Side-chain swaps in a minibinder against choline binding protein J

The target is choline binding protein J from Streptococcus.

Target sequence: MQTGWKQIGNKWYYLRSSGAMATGWYQEGTTWYYLDQPNGDMKTGWQYLGNKWYYLRSSGAMVTGWYQDGLTWYYLNAGNGDMKTGWFQVNGKWYYAYSSGALAVNTTVDGYYVNYNGEWVR

Starting minibinder: MTEKELEFLRKLKEILIELAKQFKEAKEAGDEELANETYEKIAYYLALFHENAALDSEEAMKIVFEVRAVSREVASQ

The two are predicted to dock like this:
Amino acid sequence: MQTGWKQIGNKWYYLRSSGAMATGWYQEGTTWYYLDQPNGDMKTGWQYLGNKWYYLRSSGAMVTGWYQDGLTWYYLNAGNGDMKTGWFQVNGKWYYAYSSGALAVNTTVDGYYVNYNGEWVR
Amino acid sequence: MTEKELEFLRKLKEILIELAKQFKEAKEAGDEELANETYEKIAYYLALFHENAALDSEEAMKIVFEVRAVSREVASQ
Repeated sequence: MQTGWKQIGNKWYYLRSSGAMATGWYQEGTTWYYLDQPNGDMKTGWQYLGNKWYYLRSSGAMVTGWYQDGLTWYYLNAGNGDMKTGWFQVNGKWYYAYSSGALAVNTTVDGYYVNYNGEWVR
Repeated sequence: MTEKELEFLRKLKEILIELAKQFKEAKEAGDEELANETYEKIAYYLALFHENAALDSEEAMKIVFEVRAVSREVASQ
């Protein structure tokens, strides 16, 4: 009887101690994973789940906090990992993310200038 | 997104693809002045793209993900 993480082909699955295949969100320690519903394969990359966007590393681990994808920064909610859009605050500083999640930098949004780090100044 | 907005995004994507090619070529040639100039254009059009983009349909998602891939390619140079 196999339990735990199992690779079948190029896909990963998690088998609970009962032998049942896990689907949906699964937490191992402090790390969240998403297993496809209903197929059970571990998801990676950008995922649209429950009307929210998430990013899963190539390991399957859900990202929280700041994440850079190419030239563009994104903020994944520190608690739940959902991608922020609009105005939001991190450590007392204000930032703006477009509807795509991309961080606005060196530009003016709603009359407020955000610098090259995306921080609202003034 | 409307069909008009999607067509605008597709045009921005094509501009970014072309600029990414120019950036790669400039870097390979060691032409740092041209590379920096091209990078600034990429940053401008990438910001314009995201200012107008939303992840609200399969077609919009496809275009956004294609632009993210272009952005990754530029970052890898």

All structures and binding outcomes here are predictions, with no experimental measurement behind them.

1. The swap S71I, in helix 3 of the binder, sends computed binding sharply down from that of the starting design, which remains the incumbent. Ser71 hydrogen bonds to the backbone of the target's Leu71, whereas the variant has no reliably predicted placement. Isoleucine lacks the hydroxyl and adds branched bulk, either of which could be costly so near the target's main chain.

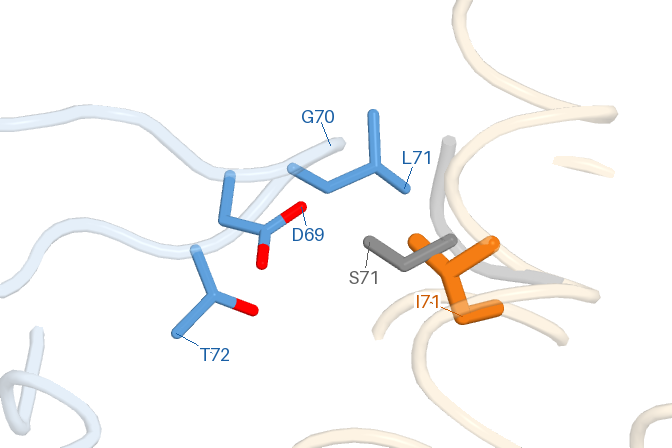
S71I is shown beside target residues Asp69, Gly70, Leu71 and Thr72, with the old side chain gray, the new one orange and the target's residues blue. Each close-up shows one of several predicted models, with close polar atoms joined by dashes; a bond that most other predictions lack is treated as absent in the text.

2. Combining Y39M and H50F in helix 2 with A53L in the following loop gives what is expected to be a weaker binder. In the incumbent, Tyr39 rests on the target's Leu71, His50 lies against Tyr98 and Ala102 while hydrogen bonding to Ser100, and Ala53 grazes Ser99 and Ser100. Phenylalanine cannot make histidine's hydrogen bond, but the variant's contacts are uncertain and no single swap can be blamed.

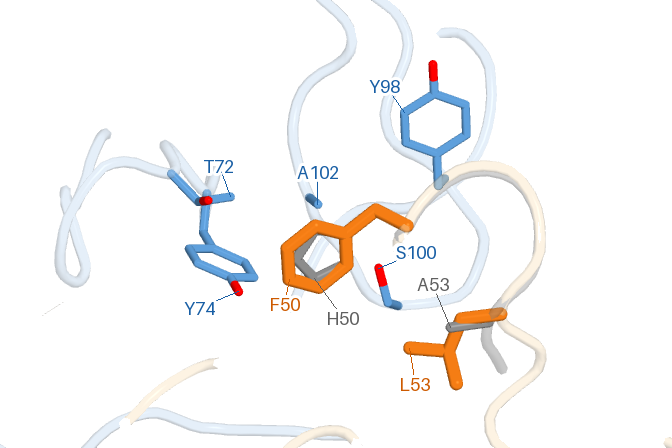
H50F and A53L are shown with the target's Thr72, Tyr74, Tyr98, Ser100 and Ala102.

3. With H50N alone, computed binding goes up greatly, and this variant becomes the incumbent. Asn50 keeps the contacts with the target's Tyr98 and Ala102 but hydrogen bonds to Thr72 in place of Ser100. The backbone of the binder's Ala53 also gains a hydrogen bond to the target's Ser99. The compact amide may fit better than the ring, allowing the neighbouring loop to settle against the target.

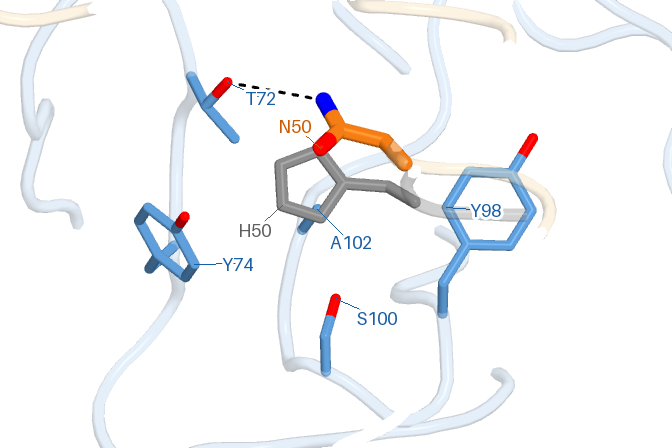
H50N is shown among the target's Thr72, Tyr74, Tyr98, Ser100 and Ala102.

4. A variant with L46D in helix 2 and M61Y and R68K in helix 3 is expected to be a much weaker binder. In the incumbent, Leu46 touches the target's Leu71 and Met61 its Trp53. The binder's Arg68 lies against the target's Trp46 and Tyr74, hydrogen bonding to Tyr74 and the Ser100 backbone. The variant cannot be placed with confidence, so a charge beside a nonpolar residue and the loss of arginine's guanidinium group are only possible causes.

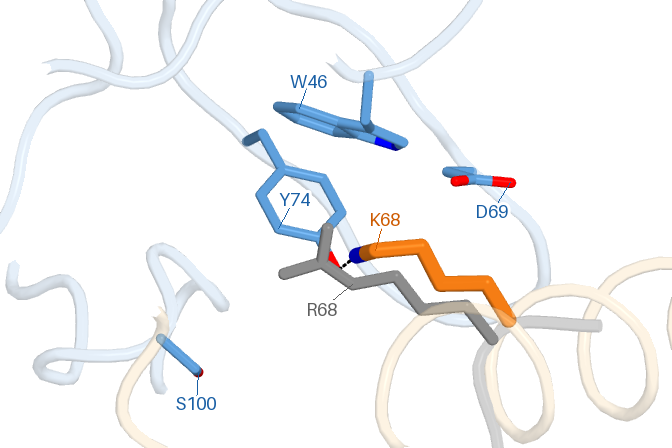
R68K is shown with the target's Trp46, Asp69, Tyr74 and Ser100.

5. R68M, by itself, takes computed binding far down. Methionine still lies against the target's Trp46 and Tyr74, but the hydrogen bonds to Tyr74 and the Ser100 backbone disappear, and the binder's Arg72 loses its packing against the target's Asp69. Covering the aromatic rings appears insufficient without arginine's polar tip.

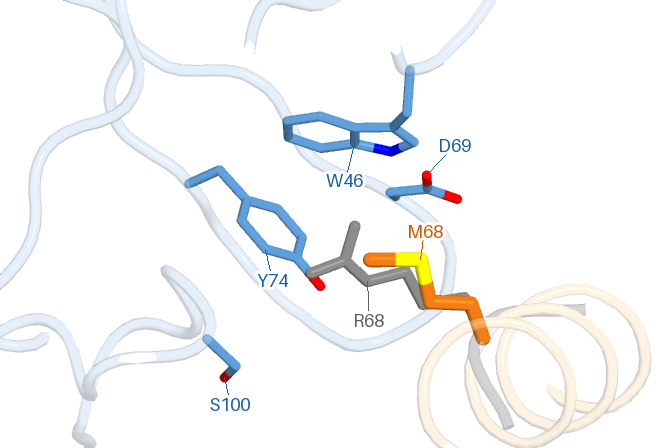
R68M is shown beside the target's Trp46, Asp69, Tyr74 and Ser100.

6. The helix 3 swaps S71Y, R72L and V74F together are expected to make a much weaker binder. They replace the serine bonded to the backbone of the target's Leu71, the arginine that forms a salt bridge with its Asp69, and the valine that touches its Leu71. No dependable complex emerges. Leucine cannot keep the salt bridge and the new rings may crowd the site, though these effects cannot be separated.

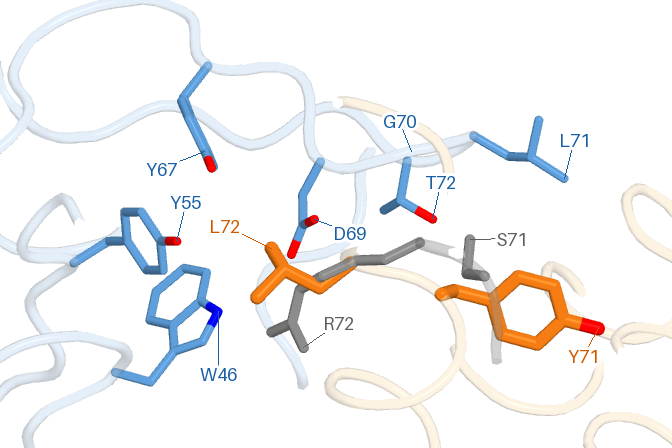
R72L and S71Y are shown with target residues including Asp69, Gly70, Leu71 and Thr72.

7. Computed binding drops steeply with V74R, near the end of helix 3. Val74 makes a nonpolar contact with the target's Leu71, and the position of the arginine variant on the target is unresolved. A long, charged side chain is plausibly a poor partner for that leucine.

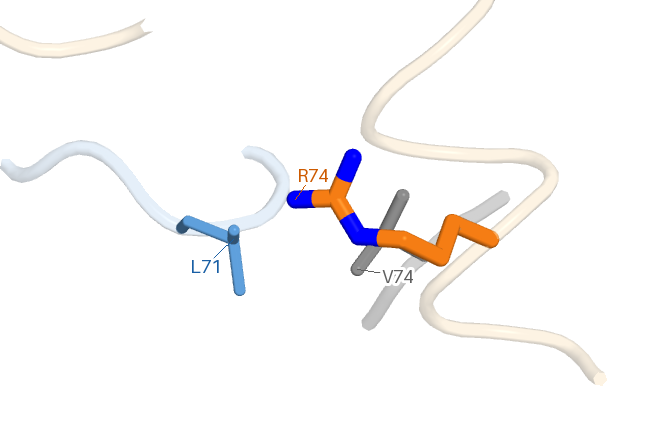
V74R is shown near the target's Leu71, with the variant superimposed on the incumbent's pose.

8. E51P, at the end of helix 2, is expected to give a far weaker binder. Glu51 leans on the target's Tyr98, while the variant yields no trustworthy contacts. Proline restricts the backbone and has no amide hydrogen, so it may distort the turn that also carries the binder's Asn50.

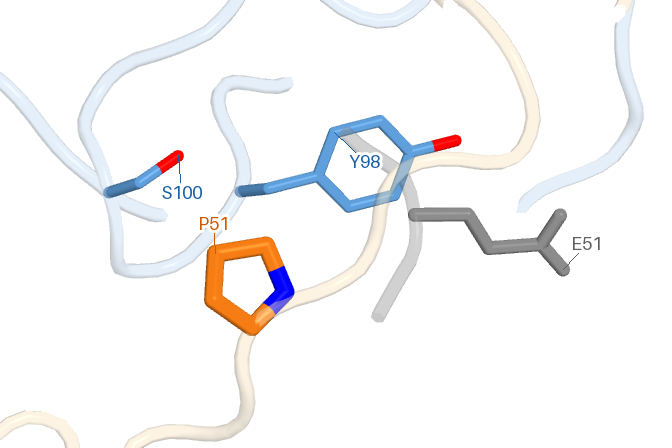
E51P is shown near the target's Tyr98 and Ser100, with the variant overlaid on the incumbent's pose.

9. When E51D, M61F and V74I are made together, computed binding goes down heavily. The original side chains meet the target's Tyr98, Trp53 and Leu71, respectively. Each swap preserves charge or nonpolar character, yet the variant finds no convincing arrangement on the target. Length and shape may matter, but the contacts do not explain the loss.

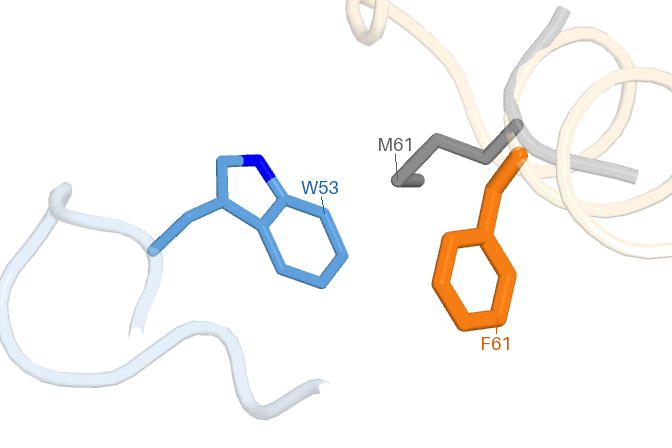
M61F is shown next to the target's Trp53.

10. The single swap E51K is expected to produce a stronger binder, and it joins H50N in the incumbent. Lys51 lies against the target's Tyr98 just as glutamate does, so no new partner accounts for the gain. A longer aliphatic stem or a positive charge may be better suited to the electron-rich ring.

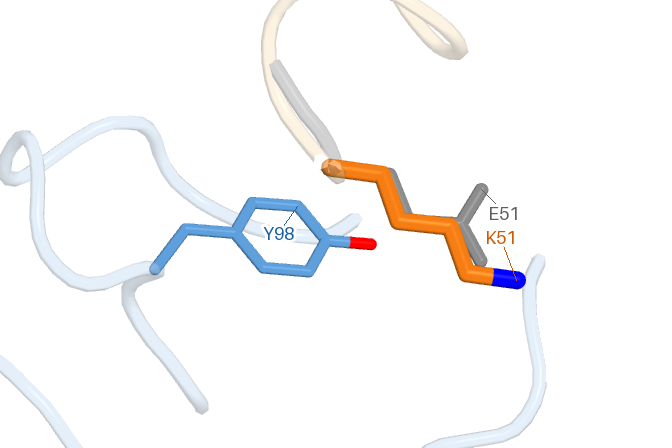
E51K is shown next to the target's Tyr98.

11. With E37K and A43R in helix 2 and M61R in helix 3, computed binding goes up, and all three pass into the incumbent. Binder position 37 has no persistent target contact before or after, and Arg43 only brushes the target's Tyr116. Arg61 keeps methionine's contact with the target's Trp53 and also reaches Tyr48. Arginine often pairs well with aromatic rings, but all three swaps make the binder more positive, and none is tested alone.

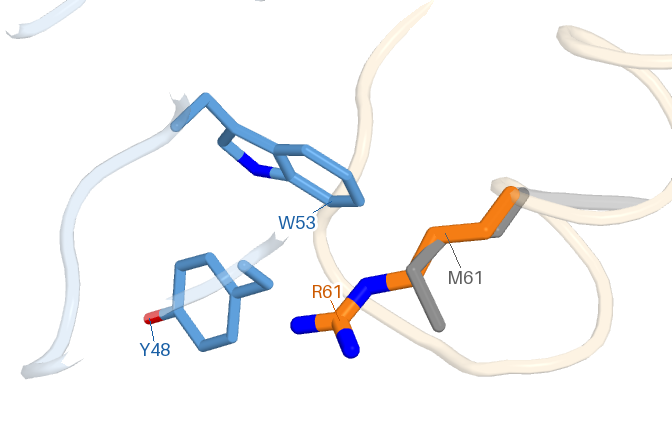
M61R is shown with the target's Tyr48 and Trp53.

12. The helix 2 variant L46E is expected to be a weaker binder. Glutamate retains leucine's contact with the target's Leu71 and adds a hydrogen bond to Thr72. That bond may not repay the cost of stripping water from a carboxylate beside a nonpolar side chain.

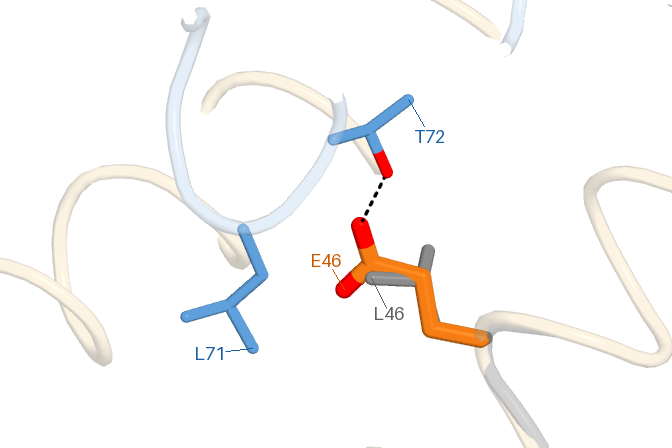
L46E is shown beside the target's Leu71 and Thr72.

13. K51H, A53L and R61W, spanning the loop between helices 2 and 3, bring computed binding down markedly. His51 still touches the target's Tyr98, and Leu53 keeps the backbone bond to its Ser99. Trp61 stays on the target's Trp53 but exchanges Tyr48 for Ser100. Elsewhere, the binder's Arg43 gains a hydrogen bond to the target's Leu71 backbone, while Asn50 loses its bond to the target's Thr72 and Leu55 leaves its Trp53. The swaps seem to unsettle useful contacts beyond their own positions.

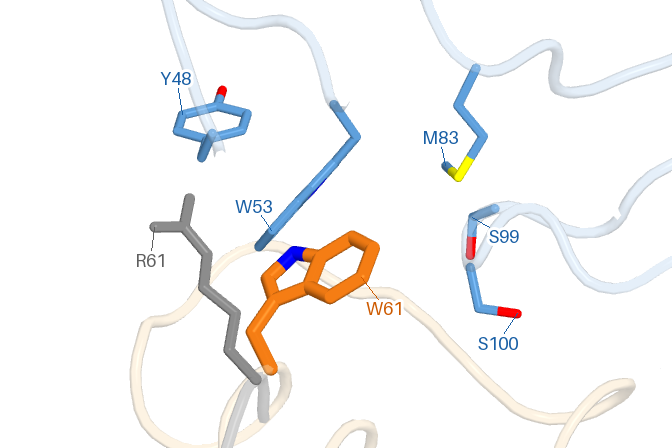
R61W is shown with the target's Tyr48, Trp53, Met83, Ser99 and Ser100.

14. A variant carrying A53N in the loop and R61E and R68Y in helix 3 is expected to be a much weaker binder. Its placement is uncertain, so the fate of the backbone bond from position 53 to the target's Ser99 is unknown. Removing both arginines, which together cover the target's Trp46, Tyr48, Trp53 and Tyr74, is a plausible cause, although the swaps cannot be judged individually.

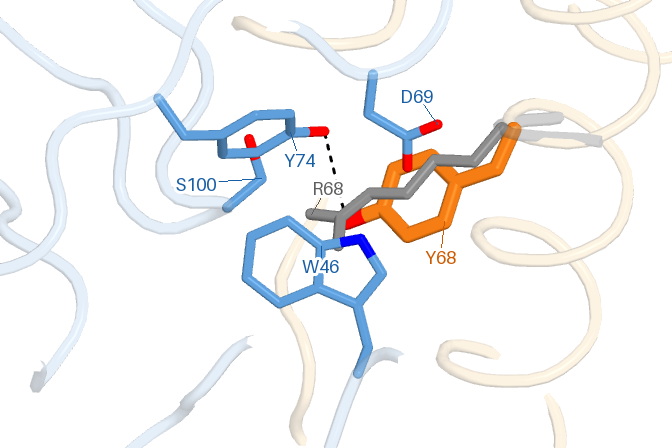
R68Y is shown among the target's Trp46, Asp69, Tyr74 and Ser100.

15. Computed binding goes down with S71D in helix 3. Aspartate keeps the hydrogen bond to the target's Leu71 backbone, adds one to Thr72, and presses against Gly70 and Leu71. The binder's Ala75 now reaches that leucine, but Val74 leaves it, and Ala53 loses its backbone bond to the target's Ser99. The local gains may be outweighed by a shifted fit or a partly buried charge.

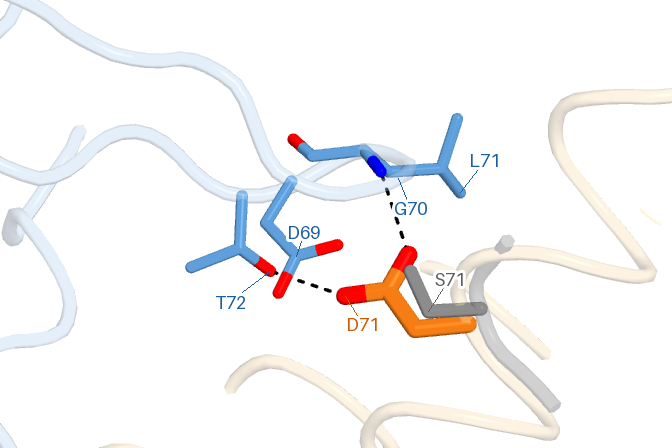
S71D is shown with the target's Asp69, Gly70, Leu71 and Thr72.

16. R68H, in helix 3, is expected to yield a far weaker binder. Histidine touches the target's Trp46 and Asp69 and hydrogen bonds to Asp69 and Tyr74, but gives up the packing against Tyr74 and the bond to the Ser100 backbone. As with methionine, the binder's Arg72 also loses its packing against Asp69. Both results suggest that this position needs arginine's combination of reach and hydrogen bond donors.

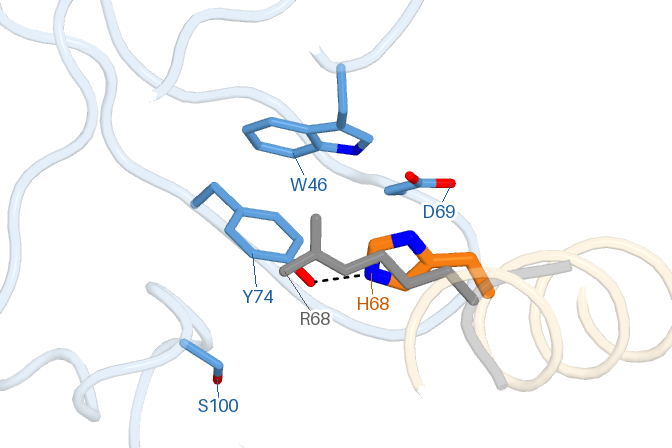
R68H is shown with the target's Trp46, Asp69, Tyr74 and Ser100.

17. F65I, in helix 3, drives computed binding sharply down. Phe65 sits against the target's Trp46 and Trp53, whereas isoleucine maintains no target contact. Nonpolar character alone seems inadequate, probably because the shorter, branched side chain cannot span the two tryptophans.

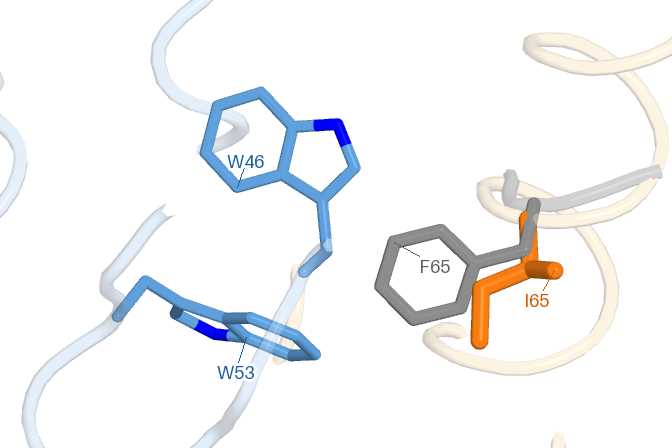
F65I is shown beside the target's Trp46 and Trp53.

18. K51E, which restores the starting residue in helix 2, is expected to make a weaker binder, so lysine stays. Both side chains contact the target's Tyr98, leaving the difference unexplained by contacts alone. The result agrees with variant 10 and shows that the predicted preference for lysine persists in a more positively charged binder.

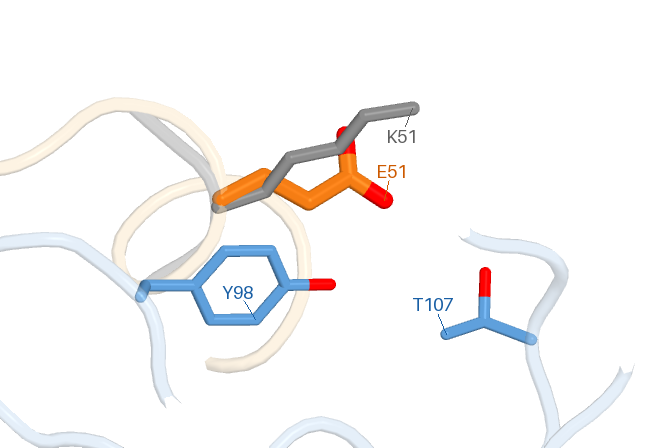
K51E is shown with the target's Tyr98 and Thr107.

The best design overall is variant 11, which carries E37K, A43R, H50N, E51K and M61R. It is expected to be a much stronger binder than the starting design, and its interface is predicted with confidence.

Final sequence: MTEKELEFLRKLKEILIELAKQFKEAKEAGDEELANKTYEKIRYYLALFNKNAALDSEEARKIVFEVRAVSREVASQ

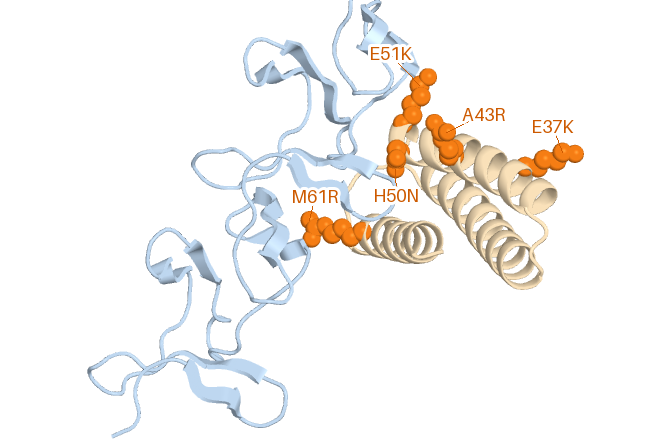
The whole final complex is shown with the target pale blue, the binder pale orange and the side chains that differ from the start as orange spheres.

The predictions favor a binder whose helix 3 meets the target's aromatic residues with large, flat groups. Phe65 spans the target's Trp46 and Trp53, while Arg68 lies against its Trp46 and Tyr74 and hydrogen bonds to Tyr74 and the Ser100 backbone. Arg61 extends this coverage to the target's Tyr48, though it is supported only as part of a combination. In helix 2, the predictions favor a compact amide, Asn50, bonded to the target's Thr72, and lysine over glutamate at position 51 beside its Tyr98. In the adjoining loop, the Ala53 backbone bonds to the target's Ser99, and Leu55 touches its Trp53 and Ser100.

Around the target's Leu71, the favored binder keeps nonpolar contacts through Tyr39, Leu46 and Val74 and a small hydrogen bonding residue, Ser71, with Arg72 nearby forming a salt bridge to the target's Asp69. Single swaps argue against glutamate at binder position 46, proline at 51, isoleucine at 65, shorter substitutes for Arg68, bulk or negative charge at 71, and arginine at 74. An added hydrogen bond does not by itself improve computed binding, particularly when it brings a charge next to the target's Leu71 or comes at the expense of existing contacts.